User: The target is a DUF4198 domain-containing protein from Alphaproteobacteria.

Target sequence: MRLRIVLLALLAGLGDGGVAEAAPGYEILFREGVLDGMAEGSELAYSVARAGRSAPERAGEAPLAGSPQALVLALRPGDEVELTVEDGQHRQQAGRFPASVGNPLIMYFLETVLRDMANQAGGSPFYIRNRIKEAMLAEAEVRPVTLSLAGGETVTGQELVLHPFAEDAARDRMAGFADLAITAQVSDAVPGWYYTLRASAPAPDGSDGPGYTNAITFVPGAAE

Starting minibinder: MDKTEKKIYKKIKEKIKKLSKKEKKEVLEDSLDQVKDFFYSYKMLYSATPKSNKKTKRNIKAFVELLDKTIKVLELLLKEL

Modelled complex:
């Protein structure tokens, strides 16, 4: 693993196939101050695509039952951010958070993923959460990526991938989630830091069904 | 209840004042589940935050404590129904 990461770094390049470098995942995922430039009353919009073994057969188009279609992050008075879930015509507050603890999108995302894993493969949410924490504290593969914004504009960002269960002793009991990949695409040019937060896991061995997918993607151009 | 918990209690009680008893129960139960999820997530973040990030770690700790107090207040309000 370390030797592979070093070799990818030595191959220095551009784009998705470019140089993968090692960095602690925590530093990228929880970069400080990501909401500091946000004006009171501004909003960030995100689309949601969530599919899995208890979801419709088509990948990426049909949500799991009870899945929101969108998330909105709004800066409120007193340096608070409000996360709202949207499901068709309905809006529900998912929470209020101090801006000083970061963009809550990542916490919403991670809790959704670990609950989905616990429901589909079993296991304790506490165990899953701890393995994600351990993966964030370890070195992770990081590579440059090109991200699309409004009006066809592109910016450079970073892509981080975590594999919390790659070496887990209970791999055989995880129904494909042993290969869970948590991907984050981030950039200074993206309001709120996160462009994409995605979790994916293959279908269980011997199964022909689709795997698990949960993706949250920044919707550019809402501020125009 | 401490001073912060009393403020949370008053704020929540005012927000749900006009709801039916059934609606109050549903809202409080859903809120409790959601706040508990975030409580554990931010506890994880606290433990993952390096000691060198003093301000961030302190801010996360304060938020975790606020979530804990909110849980206690929600449980009390549910018991009072």
């Amino acid at each position: 693993m370390r030797l592979r990461i070093v070799l990818l770094a030595l191959l220095a390049g551009l784009g998705d196939g470019g140089v993968a470098e090692a960095a602690p995942g925590y530093e990228i995922l929880f970069r400080e101050g990501v909401l500091d430039g946000m004006a009171e009353g501004s909003e960030l919009a995100y689309s949601v695509a969530r599919a899995g073994r208890s979801a419709p057969e088509r990948a990426g188009e049909a949500p799991l039952a009870g899945s929101p279609q969108a998330l909105v992050l709004a800066l409120r008075p007193g340096d608070e951010v409000e996360l709202t879930v949207e499901d068709g015509q309905h809006r529900q507050q998912a929470g209020r958070f101090p801006a000083s603890v970061g963009n809550p999108l990542i916490m919403y995302f991670l809790e959704t993923v670990l609950r989905d894993m616990a429901n589909q493969a079993g296991g304790s949410p506490f165990y899953i959460r701890n393995r994600i924490k351990e993966a964030m504290l370890a070195e992770a593969e990081v590579r440059p990526v090109t991200l699309s914004l409004a009006g066809g504009e592109t910016v450079t960002g970073q892509e981080l991938v975590l594999h919390p269960f790659a070496e887990d002793a209970a791999r055989d009991r995880m129904a494909g989630f042993a290969d869970l990949a948590i991907t984050a695409q981030v950039s200074d040019a993206v309001p709120g830091w996160y462009y994409t937060l995605r979790a994916s896991a293959p279908a269980p061995d011997g199964s022909d069904g689709p795997g698990y997918t949960n993706a949250i993607t920044f919707v550019p151009g809402a501020a125009e | 209840m401490d001073k912060t918990e009393k403020k949370i209690y008053k704020k929540i009680k005012e927000k749900i004042k006009k709801l039916s008893k059934k609606e109050k129960k549903e809202v409080l139960e859903d809120s409790l589940d959601q706040v508990k999820d975030f409580f554990y997530s931010y506890k994880m973040l606290y433990s993952a935050t390096p000691k060198s990030n003093k301000k961030t770690k302190r801010n996360i700790k304060a938020f975790v404590e606020l979530l804990d107090k909110t849980i206690k207040v929600l449980e009390l309000l549910l018991k009072e129904l």

Advisor: Every structure and outcome here is a computed view of the interface, not a laboratory measurement.

User: Would swapping the starting binder for Met44→Lys/Ala48→Tyr improve our hit against the target?

Advisor: No, the prediction is a large setback. In the binder's second helix, Met44 lies against target Arg129, Lys133 and Met136, and Ala48 against target Lys133 and Leu137. The variant has no reliable placement. Lysine may be repelled by those positive neighbors, and tyrosine may be too bulky.

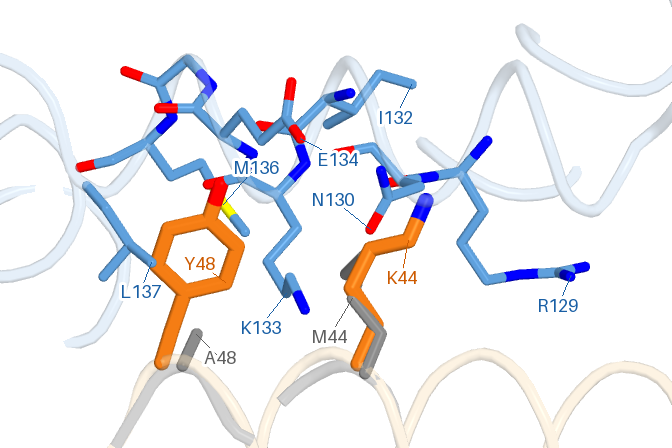
Met44→Lys/Ala48→Tyr overlaid on the earlier pose near target Arg129, Lys133 and Leu137, with old side chains gray, new ones orange and target residues blue. Throughout, dashed lines are the polar contacts of just the one model drawn; the text goes by what most predictions agree on, which may be fewer bonds.

User: Can I order Pro50→Val/Phe63→Trp without worrying about losing binding?

Advisor: No, predicted binding drops sharply. The binder's loop residue Pro50 rests on target Tyr26, while Phe63, in its third helix, meets target Phe97, Pro98 and Val101. No convincing complex emerges, perhaps because the loop loosens or the larger ring fits poorly.

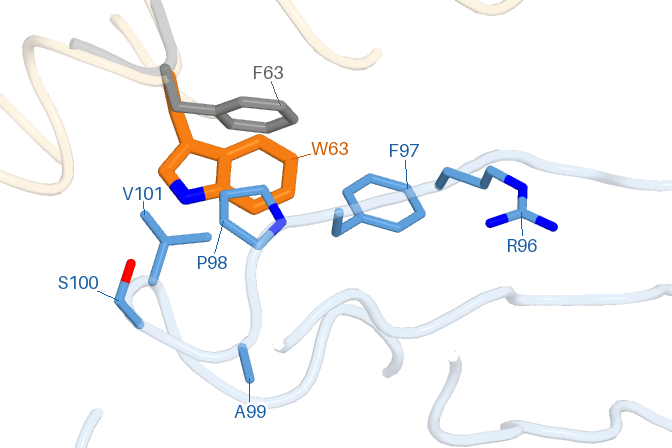
Phe63→Trp overlaid on the earlier pose beside target Phe97, Pro98 and Val101.

User: Does Ala48→Ile/Asn53→Lys give the target a stronger partner?

Advisor: Yes, a stronger one is predicted. Ile48 keeps alanine's contacts and also reaches target Tyr26 and Phe30. In the binder's loop, Lys53 trades a hydrogen bond to target Glu32 for a salt bridge. Fuller greasy packing and charge pairing plausibly outweigh the hydrogen bond lost between binder Thr49 and target Tyr26. This becomes the parent sequence.

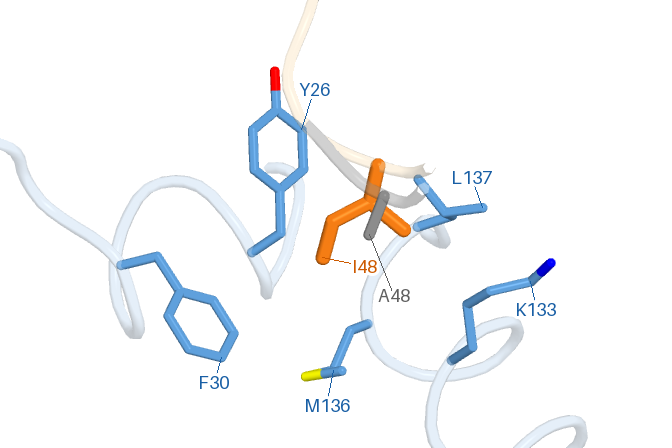
Ala48→Ile among target Tyr26, Phe30, Lys133 and Leu137.

User: Say we engineer in Phe38→Met/Leu45→Pro/Thr56→Gly/Phe63→Tyr. Gain, loss, or no real change?

Advisor: A large predicted loss, with no dependable pose. In the parent sequence, second-helix Phe38 contacts target Phe97, Met107 and Tyr108, Leu45 contacts target Phe30 and Met107, and third-helix Thr56 hydrogen-bonds to target Glu32. Proline and glycine both tend to destabilize helices, a plausible cause, though this step cannot separate the replacements.

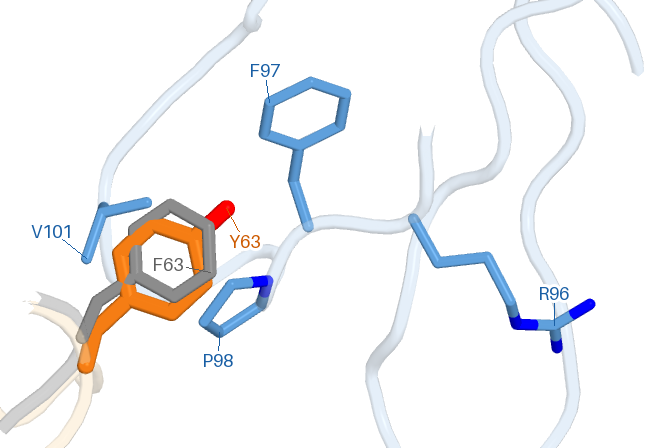
Phe63→Tyr overlaid on the earlier pose near target Arg96, Phe97 and Val101.

User: Would Asp37→Leu/Phe63→Tyr bind less well than the parent sequence?

Advisor: Yes, less well in the prediction. The binder's second-helix Asp37 forms a salt bridge with target Arg115 but sits close to the like-charged target Glu111; leucine hardly reaches either. Tyr63 retains the ring's packing and adds a hydrogen bond to the backbone of target Arg96. However, binder Phe38 and Leu45 leave target Met107 and the Lys53 salt bridge breaks, which may explain the decline.

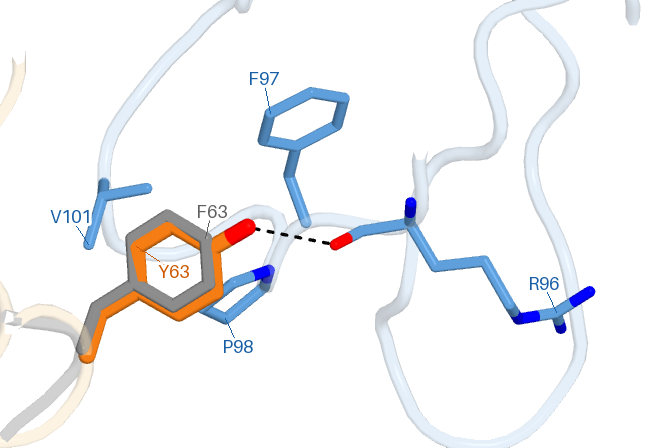
Phe63→Tyr beside target Arg96, Phe97, Pro98 and Val101.

User: Would moving to Asp37→Ala/Ser41→Gly/Ile48→Met/Asn59→Asp improve our hit?

Advisor: Yes, an improvement is predicted. Ala37 gives up the salt bridge but touches target Glu111 without repelling it. A helical turn away, Gly41 loses serine's hydrogen bond to that glutamate and most of its packing. Flexible Met48 extends isoleucine's contacts to target Met136, and third-helix Asp59 adds a hydrogen bond to target Ser100. No single replacement can take the credit, and all carry forward as the new parent sequence.

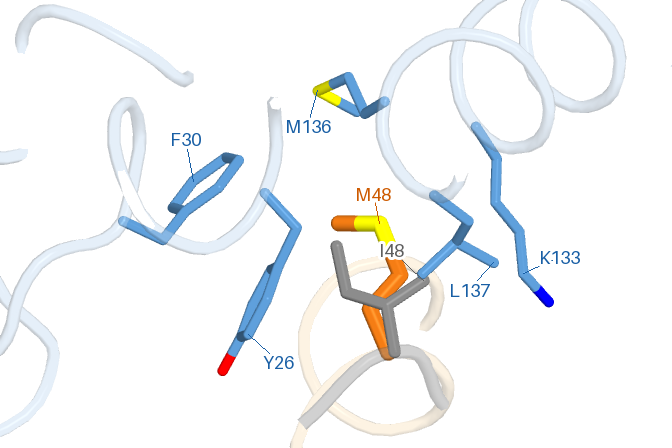
Ile48→Met among target Tyr26, Phe30, Lys133, Met136 and Leu137.

User: Is Phe38→Tyr/Thr56→Ser safe to order without losing binding?

Advisor: Yes, predicted binding holds steady. Tyr38 stays on target Phe97 and exchanges packing on target Met107 and Tyr108 for a hydrogen bond to the backbone of target Ala94. Ser56 keeps the bond to target Glu32 with less packing, while binder Asp59 loses its hydrogen bond. Gains and losses seem to cancel, so the parent sequence stays.

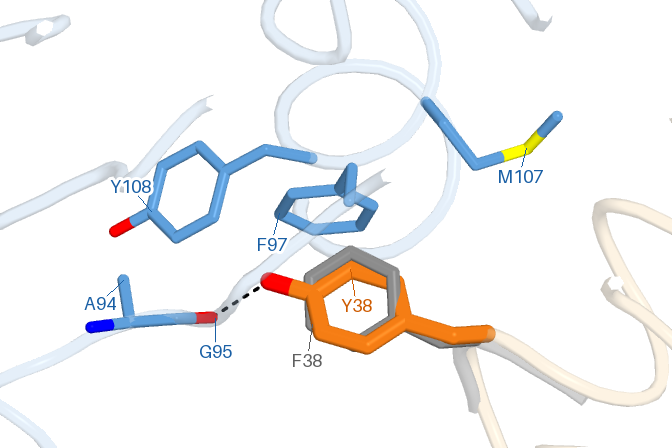
Phe38→Tyr near target Ala94, Phe97, Met107 and Tyr108.

User: Does Gln34→Arg/Ala37→Glu/Met44→Val/Ser47→Leu make a stronger partner?

Advisor: No, an equivalent one by prediction, and it is not kept. Along the binder's second helix, Arg34 all but loses glutamine's contact with target Ala94, shorter Val44 misses target Met136, and Leu47 cannot make serine's hydrogen bond to target Lys133. Glu37 restores a salt bridge to target Arg115, possibly compensating.

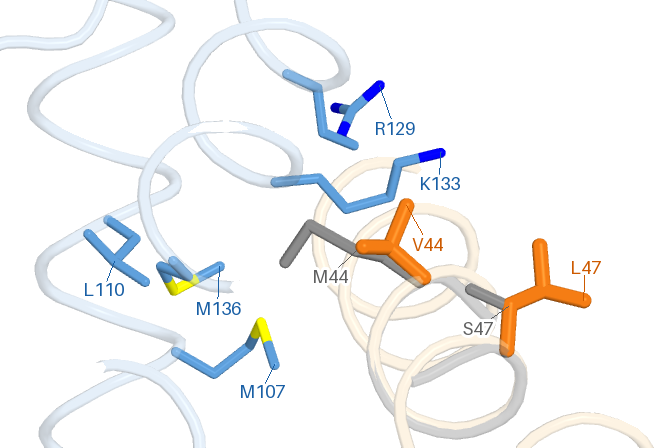
Met44→Val/Ser47→Leu near target Arg129, Lys133 and Met136.

User: Suppose we introduce Gln34→Leu/Tyr40→Trp. Gain, loss, or no real change?

Advisor: No real change is predicted. Leu34 touches target Leu64 as well as Ala94. Trp40, also in the second helix, lies on target Phe126 and Arg129 just as tyrosine does, so the bigger ring finds no new partner. The parent sequence stands.

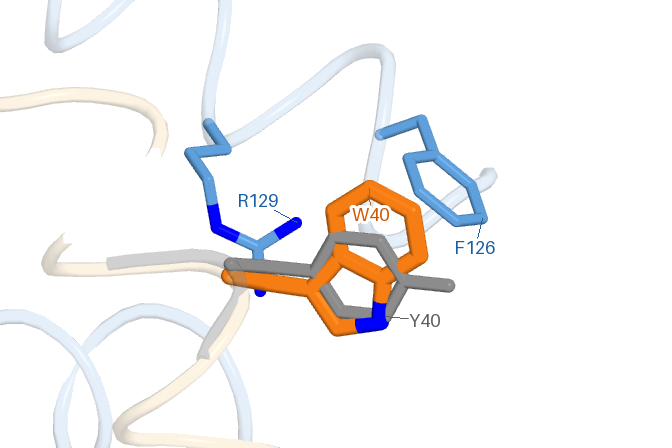
Tyr40→Trp against target Phe126 and Arg129.

User: Would Tyr40→Met/Phe63→Tyr bind less well?

Advisor: No, about as well in the prediction, leaving the parent sequence in place. Met40 still covers target Phe126 and Arg129, suggesting a ring is optional there. Tyr63 again keeps its packing and bonds to the backbone of target Arg96. It therefore looks tolerable, which hints that the earlier decline owed more to Leu37 or to that combination.

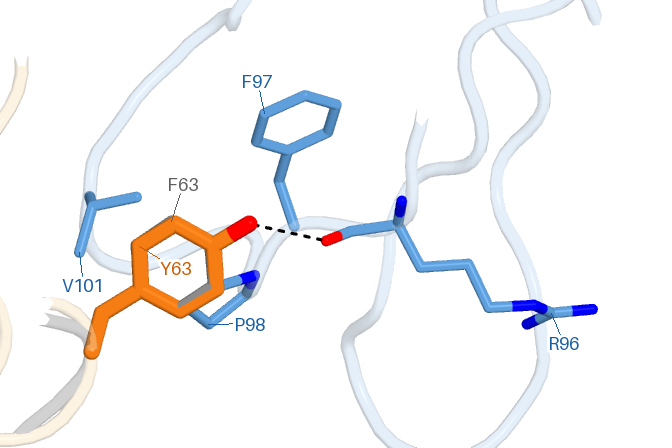
Phe63→Tyr beside target Arg96, Phe97, Pro98 and Val101.

User: Would switching to Tyr40→Phe/Ile60→Glu improve our hit?

Advisor: No, a major setback is predicted, with no trustworthy pose. Phenylalanine is a mild change at a position that appears to accept tryptophan and methionine. Suspicion falls on the binder's third helix, where Ile60 rests against target Val101 and glutamate would put a charge against that greasy side chain.

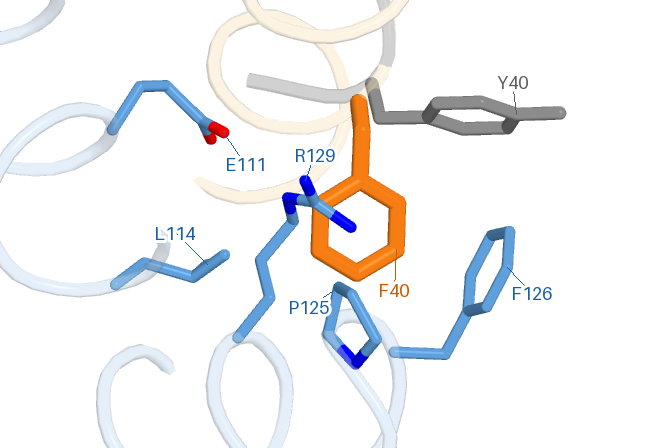
Tyr40→Phe overlaid on the earlier pose near target Phe126 and Arg129.

User: Can I order Tyr42→Leu/Phe63→Pro and expect to keep binding?

Advisor: No, expect binding to fall steeply. Second-helix Tyr42 spans target Phe97, Val101 and Met107, but leucine misses Val101. Pro63 retains only target Pro98 and may distort its helix. Binder Phe38 gains target Pro104, yet binder Leu45, Lys53 and Asp59 all lose packing. Removing both rings probably leaves this hydrophobic patch poorly covered.

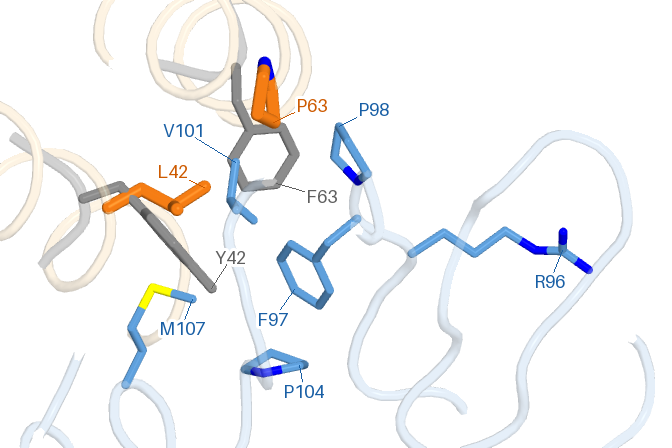
Tyr42→Leu/Phe63→Pro near target Phe97, Pro98, Val101 and Met107.

User: Does Phe38→Trp/Gly41→Arg/Thr49→Tyr/Thr56→Lys give the target a stronger partner?

Advisor: No, a much weaker one is predicted. Trp38 leaves target Met107 and reaches target Leu83, Pro104 and the Ala94 backbone, while Arg41 presses on target Met107 and Glu111. Loop residue Tyr49 engages target Phe30, and Lys56 moves its hydrogen bond from target Glu32 to the target's Ser100 backbone. But the binder shifts, and its Gln34, Ala37 and Tyr40 lose contacts. The added bulk may prevent close seating.

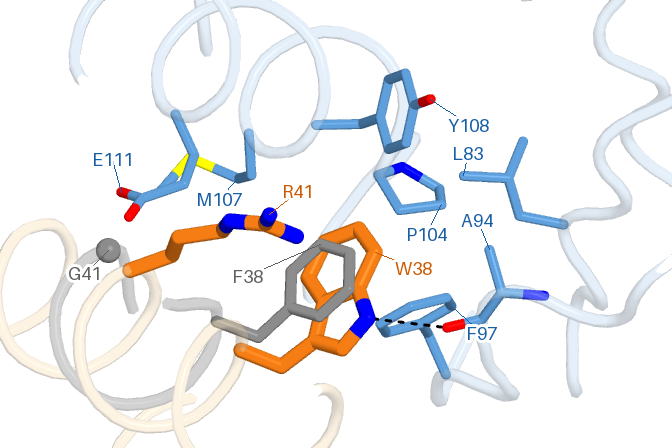
Phe38→Trp/Gly41→Arg near target Phe97, Met107, Tyr108 and Glu111.

User: Say we build in Met44→Ile/Leu45→Lys. Gain, loss, or no real change?

Advisor: A predicted loss. Ile44 falls short of target Met136. Lys45 keeps leucine's contacts and bonds to the backbone of target Val101, but brings a charge into greasy surroundings. The binder moves, parting its Ser47 from target Lys133 and its Pro50 from target Tyr26. Since Val44 also misses Met136 in a neutral variant, lysine is the likelier cause.

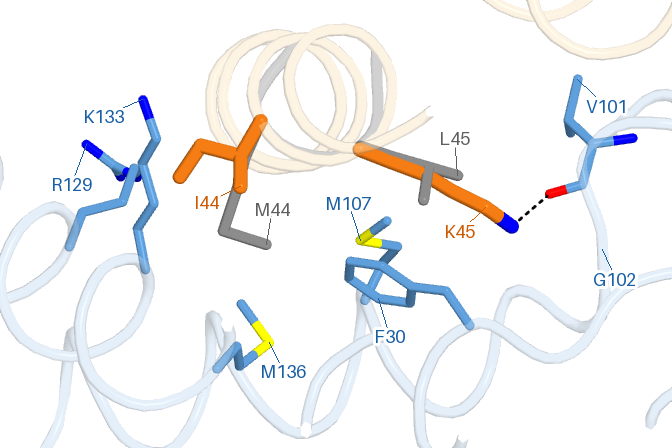
Met44→Ile/Leu45→Lys near target Phe30, Met107 and Lys133, with the old binder overlaid on the new pose.

User: Would Gly41→Asn/Ser47→Ala/Pro50→Thr/Phe63→Ala bind less well?

Advisor: Yes, far less well by prediction, and no credible complex forms. Alanines remove the Ser47 hydrogen bond to target Lys133 and the Phe63 ring on target Phe97, Pro98 and Val101. Thr50 replaces the proline on target Tyr26, and Asn41 adds bulk near target Met107. The missing ring is a plausible contributor, though it is not tested alone.

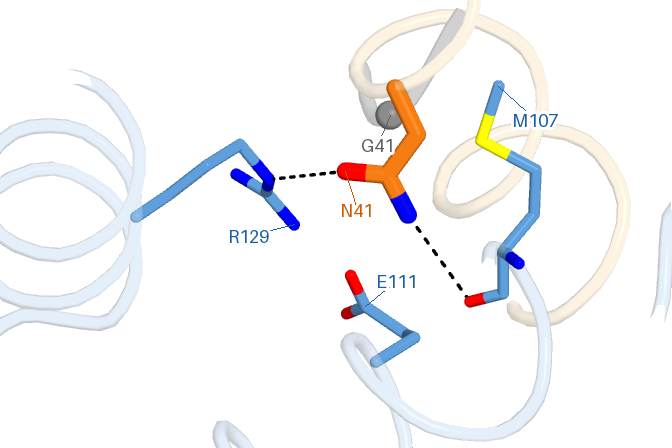
Gly41→Asn near target Met107, Glu111 and Arg129.

User: Would trading the parent sequence for Tyr42→Phe/Leu45→Ile improve our hit?

Advisor: No, the prediction is a setback. Both residues keep their target partners, so their own contacts do not explain it. The pose changes, costing packing between binder Gln34 and target Ala94, binder Thr56 and target Glu32, and binder Phe63 and target Val101. Exact shape may matter here as well as hydrophobicity.

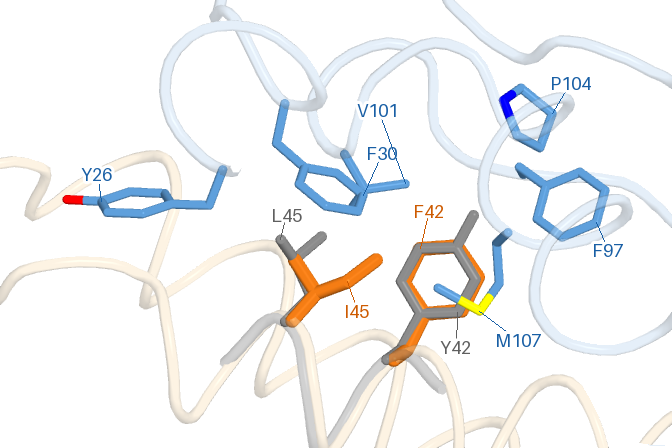
Tyr42→Phe/Leu45→Ile near target Phe30, Phe97, Val101 and Met107.

User: Can I order Phe38→Tyr/Gly41→Tyr/Leu45→Gln/Lys53→Val without risking binding?

Advisor: No, binding likely drops a long way in the modelled complex. Tyr41 reaches target Met107, Leu110, Glu111 and Arg129, but Tyr38 holds only target Phe97. Polar Gln45 leaves target Met107 and bonds to the target's Val101 backbone, and Val53 cannot pair with target Glu32. The binder is displaced, perhaps wedged by the ring at 41, and its Gln34, Tyr40 and Met44 lose contacts.

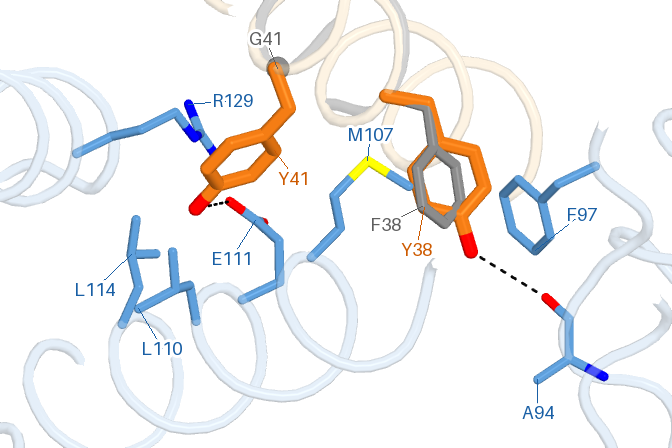
Phe38→Tyr/Gly41→Tyr near target Phe97, Met107 and Glu111, with the old binder overlaid on the new pose.

User: Does Phe38→Tyr/Ser47→Met/Lys53→His/Lys55→Asp make a stronger partner?

Advisor: No, a far weaker one is predicted. The binder repositions, and none of the new residues holds a lasting contact. Its Tyr42 and Phe63 also leave target Val101, and its Met44 leaves target Met136. Third-helix Lys55 only grazes target Ser100 in the parent sequence, but replacing both lysines removes positive charge from the region facing target Glu32, which may contribute.

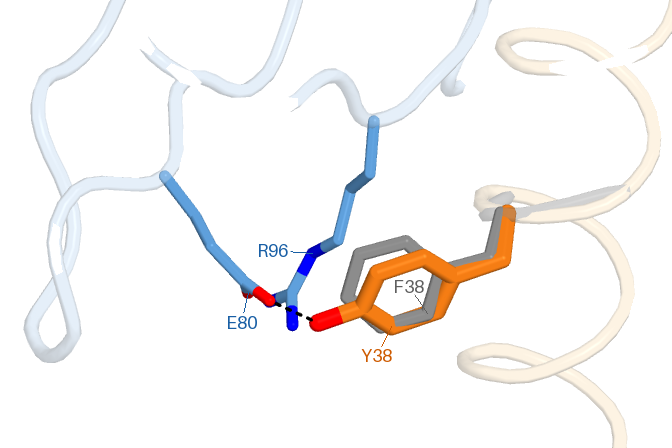
Phe38→Tyr near target Glu80 and Arg96, with the old binder overlaid on the new pose.

User: Which design comes out best, and what does this target want?

Advisor: The best is the current parent sequence, carrying Asp37→Ala/Ser41→Gly/Ala48→Met/Asn53→Lys/Asn59→Asp. It is predicted to bind far better than the start, with a confidently modelled interface.

Final sequence: MDKTEKKIYKKIKEKIKKLSKKEKKEVLEDSLDQVKAFFYGYKMLYSMTPKSKKKTKRDIKAFVELLDKTIKVLELLLKEL

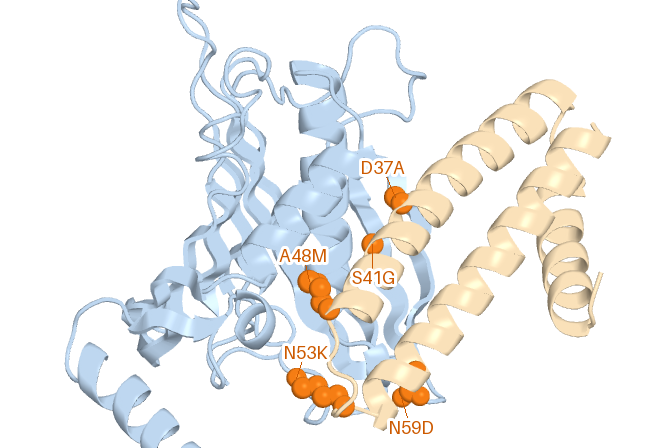
The whole final complex, with the target pale blue, the binder pale orange and side chains that differ from the start as orange spheres.

The predictions favor a hydrophobic center, with binder Phe38, Tyr42, Leu45, Ile60 and Phe63 covering target Phe30, Phe97, Val101 and Met107. Tyrosine can be tolerated at 38 or 63. They also favor a long, flexible nonpolar side chain at binder position 48, reaching from target Tyr26 and Phe30 to Met136 and Leu137, with Pro50 alongside.

Around that center, they favor binder Lys53 and a hydroxyl at 56 for target Glu32, Asp59 for target Ser100, and very little bulk at 41. Binder positions 34, 40 and 44 appear more forgiving.

Variants fare poorly when they put proline in the binder's helices, polar or charged residues at 45 or 60, small residues at 63, or large ones at 41. Because replacements always come in groups, these preferences are inferences, but new contacts repeatedly fail to help when the binder shifts out of its pose.